Researcher: A valine on one of the target's strands is enclosed by both chains of our antibody. The target is a Burkholderiales surface-adhesin protein E-like domain-containing protein.

Target sequence: MKRLILPLVLICLSATASAQWTPVIVDEMVITYIDRNTLRGPRDKSGLVRMWWLMDYQLVQIADERGYFSRLHHSEFDCKGQRMRLLSVALLSEHMGLGEVVFEDPVPRKWTPVQDQSFQDALRDIACINY

Starting Fv: VH: DVQLQESGPSLVKPSQTLSLTCSVTGDSITSRSWSWIRKFPGNRLEYMGFVFLGGSTYYNPSLKSRISITRDTSKNQYYLDLNSVTTEDTATYYCANFNFDYWGQGTLVTVSA VL: DIVLTQSPATLSVTPGNSVSLSCRASQSVKNFLHWYQQKSHESPRLLIKYANELQSGIPSRFSGSGSGTDFTLSINSVETEDFGMYFCQQVLFVPFTFGGGTKLEIK

Modeller: That is Val26. The site also includes neighbouring loops and a helix. Antibody residues are marked HC (heavy chain) or LC (light chain) and numbered sequentially; unmarked residues are the target's. All structures and binding effects here are predicted, not measured.

Researcher: HC Leu53 rests against Met29 and Leu59, while LC Ser28 grazes Asp125. Is HC Leu53→Phe/LC Ser28→Gly expected to enhance or reduce affinity?

Modeller: Expected to reduce it. The phenylalanine keeps both neighbours and adds Gln58, the glycine has no lasting contact, and HC Asn99 gains a hydrogen bond to Glu28. Ring bulk or glycine's flexibility could be responsible.

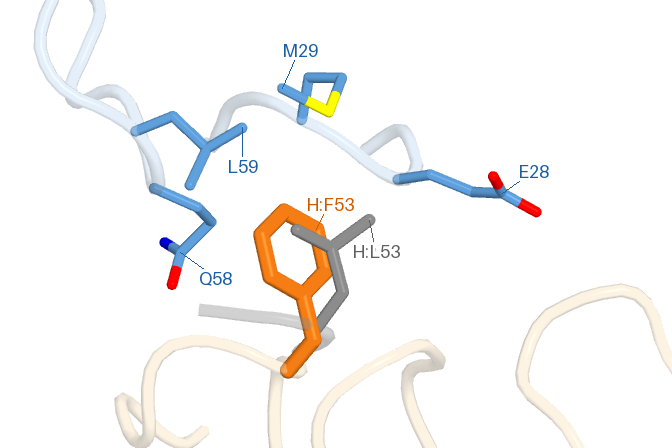
HC Leu53→Phe near Met29, Gln58 and Leu59, with the old side chain gray, the new orange and target residues blue. These views use one predicted model apiece and draw its polar contacts as dashes; the text counts only contacts that most of the models share.

Researcher: LC Lys30 lies against Gln117 and forms salt bridges with Asp121 and Asp125. Suppose we introduce LC Lys30→Asn. What happens?

Modeller: Binding would probably weaken sharply. No reliable bound arrangement emerges. Short, neutral asparagine presumably cannot replace a long cation between two carboxylates.

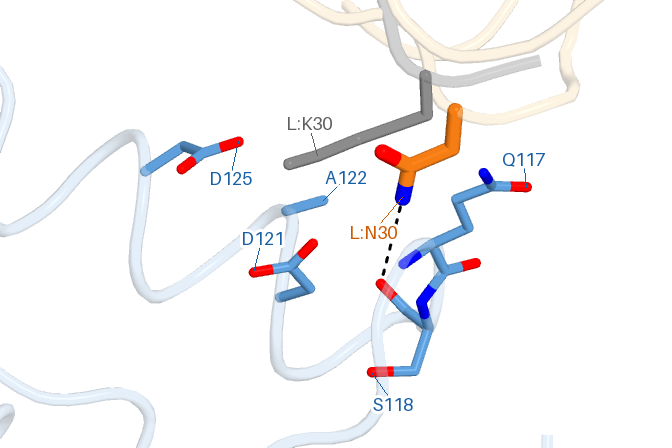
LC Lys30→Asn near Gln117, Asp121 and Asp125.

Researcher: HC Phe98 covers Val26, Asp27 and Glu28. True or false: HC Phe98→Tyr strengthens binding.

Modeller: False; predicted binding gets weaker. Tyrosine hydrogen-bonds to the Val26 backbone but stops packing against that residue. The bond may not repay the lost packing and the cost of stripping water from a hydroxyl.

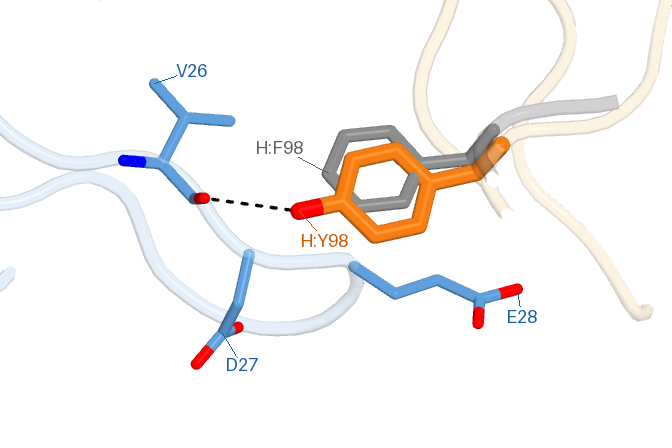
HC Phe98→Tyr beside Val26, Asp27 and Glu28.

Researcher: HC Tyr58 leans on Pro23. Should HC Tyr58→Arg raise or lower affinity?

Modeller: It is expected to lower it greatly. Arginine keeps Pro23 and hydrogen-bonds to Tyr33. However, LC Phe93 loses Ile25 and Ala122, and LC Val94 loses its backbone bond to Val24. The long, charged side chain seems to unsettle the light chain's grip.

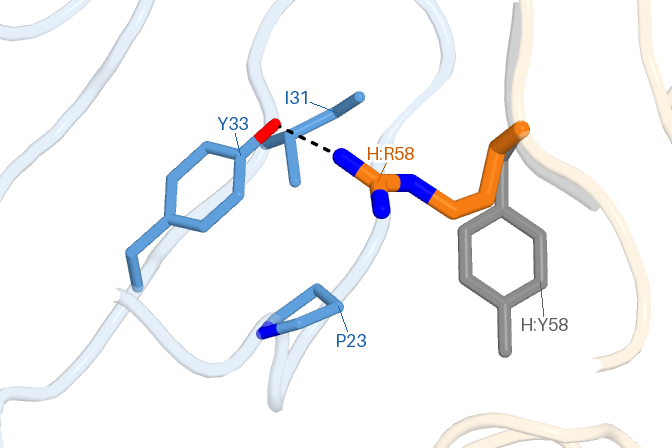
HC Tyr58→Arg near Pro23, Ile31 and Tyr33.

Researcher: What if that Pro23 contact is changed by HC Tyr58→Leu?

Modeller: Probably little change at all, so the baseline stays. Leucine touches both Pro23 and Val26, suggesting that nonpolar packing suffices without a ring.

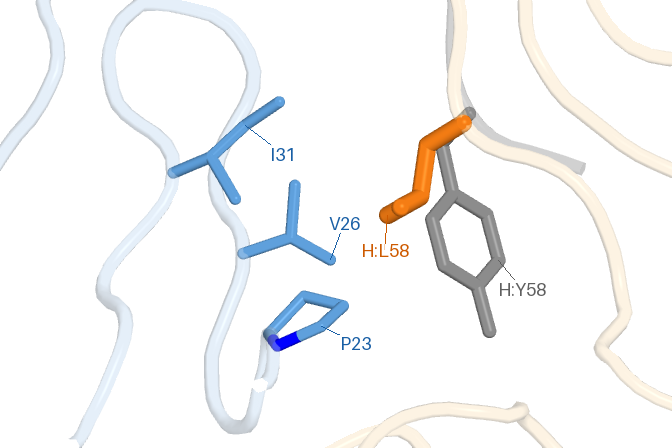
HC Tyr58→Leu near Pro23, Val26 and Ile31.

Researcher: Besides HC Tyr58 on Pro23, LC Asn31 has a backbone-mediated hydrogen bond with Gln117. True or false: HC Tyr58→Arg/LC Asn31→Asp improves binding.

Modeller: False; it is predicted to be far weaker, with no dependable docking geometry. The arginine fares badly alone, so the aspartate's share is unknown.

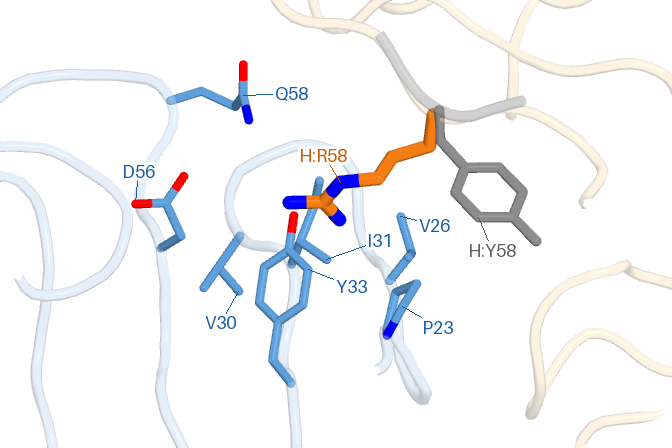
HC Tyr58→Arg, overlaid on the baseline pose, near Pro23, Ile31 and Tyr33.

Researcher: LC Val94 touches Pro23, Val24 and Val26, and bonds backbone to backbone with Val24. Is LC Val94→Leu likely to help or hurt?

Modeller: Likely to hurt. The backbone bond survives, but packing against Val24 goes, despite new heavy-chain contacts elsewhere. Compact, beta-branched valine probably fits this strand better.

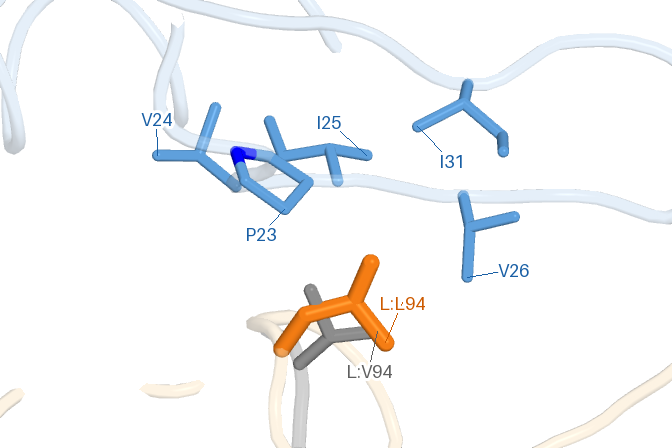
LC Val94→Leu beside Pro23, Val24 and Val26.

Researcher: LC Phe93 nestles among Ile25, Ala122 and Ile126, while LC Phe96 only brushes Val26. What would LC Phe93→Tyr/LC Phe96→Tyr do?

Modeller: Binding would likely improve, and this variant becomes the baseline. LC Tyr93 keeps its packing and hydrogen-bonds to the Ala122 backbone; LC Tyr96 still just brushes Val26. HC Ser33 now meets Glu28, and HC Ser56 gains a backbone bond with Gln58. Either substitution could be contributing.

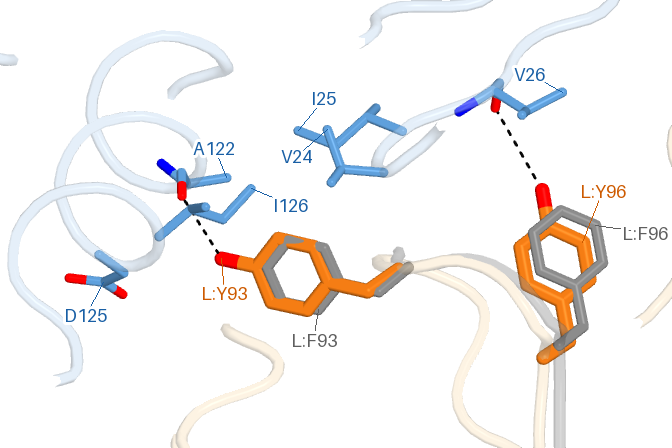
LC Phe93→Tyr/LC Phe96→Tyr near Ile25, Val26, Ala122 and Ile126.

Researcher: Back to HC Phe98, which spans Val26 to Glu28. True or false: HC Phe98→Ile tightens binding.

Modeller: False; modelled binding weakens. Isoleucine reaches only Glu28. Like tyrosine, it gives up packing on Val26, which suggests that a plain phenyl ring suits this surface.

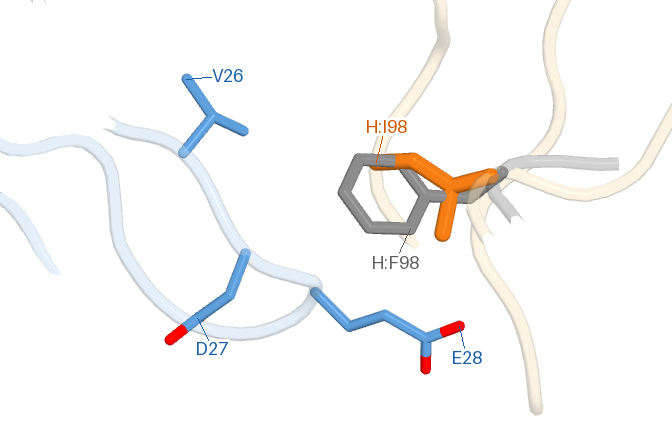
HC Phe98→Ile beside Val26, Asp27 and Glu28.

Researcher: LC Tyr96 hardly reaches Val26. Is LC Tyr96→Asp expected to enhance or reduce affinity?

Modeller: Expected to reduce it substantially. Aspartate makes no persistent target contact, and HC Ser56 loses its backbone bond with Gln58. Direct contacts explain little here. The ring may support neighbouring antibody loops, or a charge may be costly near Val26.

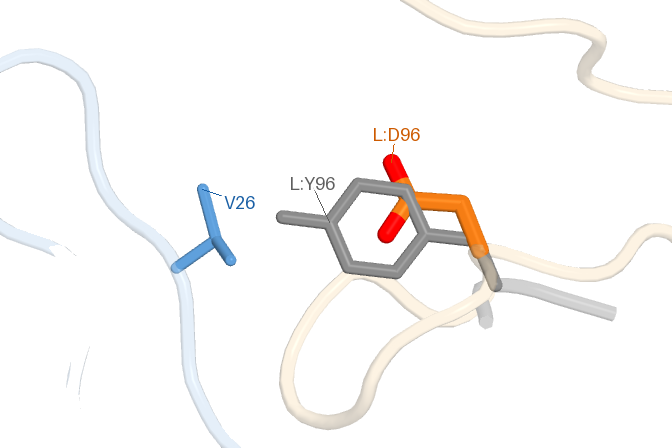
LC Tyr96→Asp near Val26.

Researcher: HC Leu53 now touches Glu28, Met29 and Leu59. Suppose we introduce HC Leu53→Ile.

Modeller: Binding would likely improve, so this is carried forward. Isoleucine touches only Glu28, but HC Gly54 gains a backbone hydrogen bond with Gln58. Branching near the backbone may favor a loop shape that allows this bond.

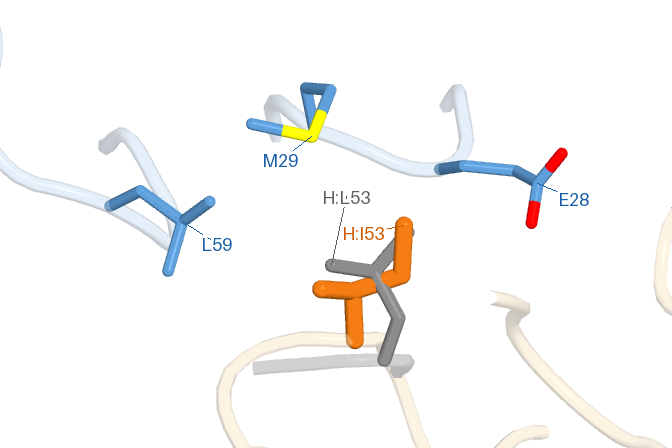
HC Leu53→Ile near Glu28, Met29 and Leu59.

Researcher: HC Phe52 contacts Val26, Asp27, Glu28, Ile31 and Gln58. True or false: HC Phe52→Leu strengthens binding.

Modeller: True, predicted binding improves, giving a new baseline. Leucine keeps all those neighbours except Asp27. HC Ser33 and HC Asn99 gain hydrogen bonds to Glu28, and HC Gly55 gains a backbone bond with Gln58. The smaller side chain plausibly lets these loops settle closer.

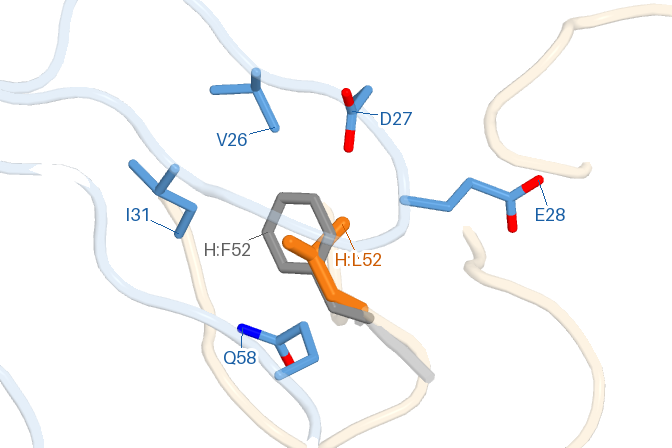
HC Phe52→Leu among Val26, Glu28, Ile31 and Gln58.

Researcher: LC Tyr93 sits among Ile25, Ala122 and Ile126, and LC Val94 lies along Pro23, Val24 and Val26. Should LC Tyr93→Lys/LC Val94→Leu raise or lower affinity?

Modeller: It is expected to lower it drastically. Lysine merely grazes Val24, leucine lacks the backbone bond to Val24, and LC Leu92 leaves Ala122. The leucine is unfavorable alone, and a charge probably suits this nonpolar patch poorly.

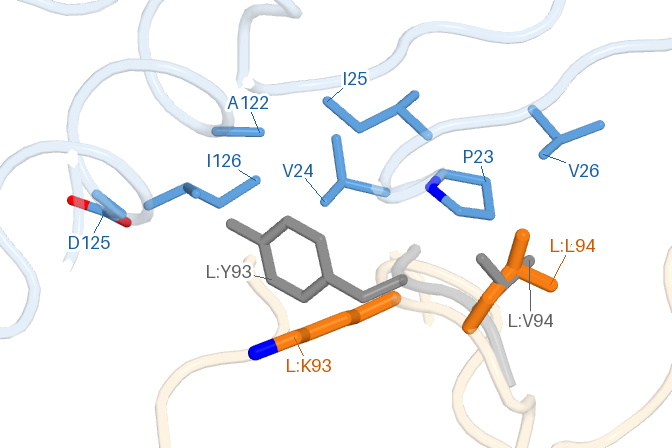
LC Tyr93→Lys/LC Val94→Leu near Val24, Ile25, Ala122 and Ile126.

Researcher: With LC Tyr93 on that same patch and LC Tyr96 skimming Val26, what would LC Tyr93→His/LC Tyr96→Lys do?

Modeller: Binding would probably weaken greatly. Histidine retains only Ile126, and lysine finds no stable target contact. A smaller, more polar ring and a new charge could both cost something, but their effects cannot be separated.

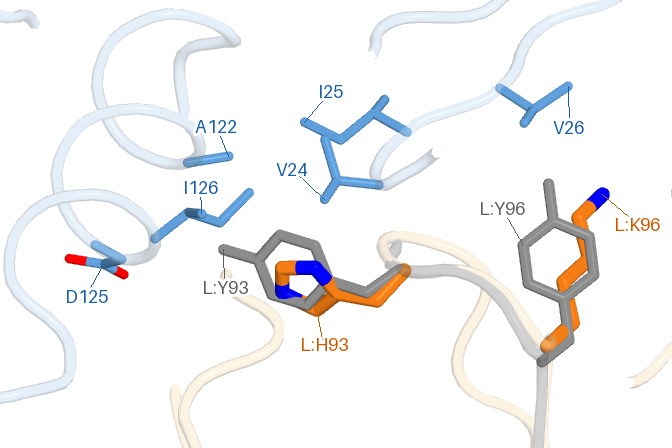
LC Tyr93→His/LC Tyr96→Lys near Ile25, Val26, Ala122 and Ile126.

Researcher: True or false: LC Tyr93→Gly, removing the ring from Ile25, Ala122 and Ile126, strengthens binding.

Modeller: False; computed binding gets weaker. Glycine scarcely meets Val24, and LC Leu92 loses Ala122. The ring apparently ties the target's strand and helix to this loop.

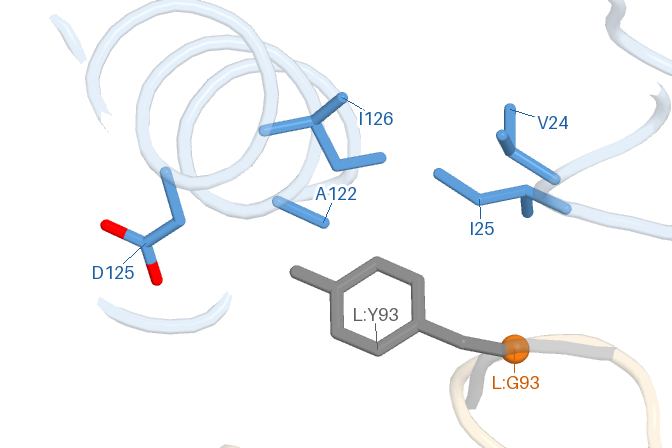
LC Tyr93→Gly near Val24, Ile25, Ala122 and Ile126.

Researcher: LC Tyr93 also hydrogen-bonds to the Ala122 backbone. Is LC Tyr93→Phe expected to enhance or reduce affinity?

Modeller: Expected to do neither, and the baseline keeps tyrosine. Phenylalanine preserves the packing without the hydrogen bond, so the ring seems to matter more than the hydroxyl. The earlier paired gain may therefore owe more to LC Tyr96, though no variant isolates that substitution.

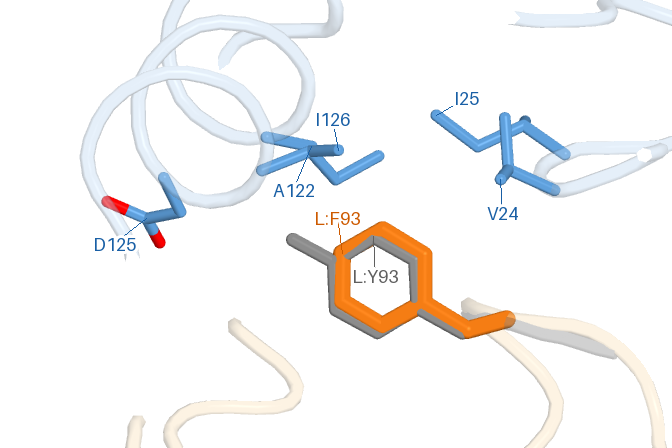
LC Tyr93→Phe beside Ile25, Ala122 and Ile126.

Researcher: Which design comes out best overall?

Modeller: The one carrying HC Phe52→Leu/HC Leu53→Ile/LC Phe93→Tyr/LC Phe96→Tyr. It is predicted to bind far better than the starting antibody, with a confidently modelled interface.

Final Fv: VH: DVQLQESGPSLVKPSQTLSLTCSVTGDSITSRSWSWIRKFPGNRLEYMGFVLIGGSTYYNPSLKSRISITRDTSKNQYYLDLNSVTTEDTATYYCANFNFDYWGQGTLVTVSA VL: DIVLTQSPATLSVTPGNSVSLSCRASQSVKNFLHWYQQKSHESPRLLIKYANELQSGIPSRFSGSGSGTDFTLSINSVETEDFGMYFCQQVLYVPYTFGGGTKLEIK

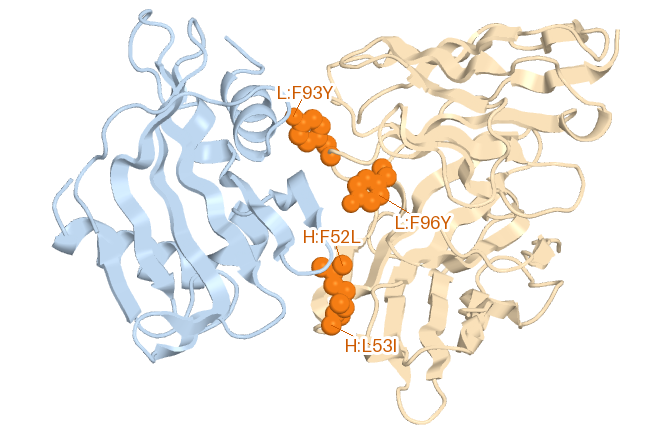
The whole final complex, with the target pale blue, the antibody pale orange and side chains that differ from the start as orange spheres.

Researcher: What does this target want from a binder?

Modeller: The predictions favor nonpolar cover around Val26, supplied by HC Phe50, HC Leu52, HC Phe98 and LC Val94, which also pairs with the Val24 backbone. Pro23 accepts tyrosine or leucine at HC 58. The patch of Ile25, Ala122 and Ile126 favors phenylalanine or tyrosine at LC 93, and LC 96 does well with an aromatic ring despite little direct contact.

Around that core, they favor LC Lys30 between Asp121 and Asp125, and leucine and isoleucine at HC 52 and HC 53, which appear to let nearby residues hydrogen-bond with Glu28 and Gln58.

They argue against losing that lysine, placing arginine at HC 58, lengthening LC Val94, or swapping HC Phe98 for tyrosine or isoleucine. Every variant with a charge at LC 93 or LC 96 also fares poorly. A new hydrogen bond seems a poor trade when it costs nonpolar packing on the target's strand.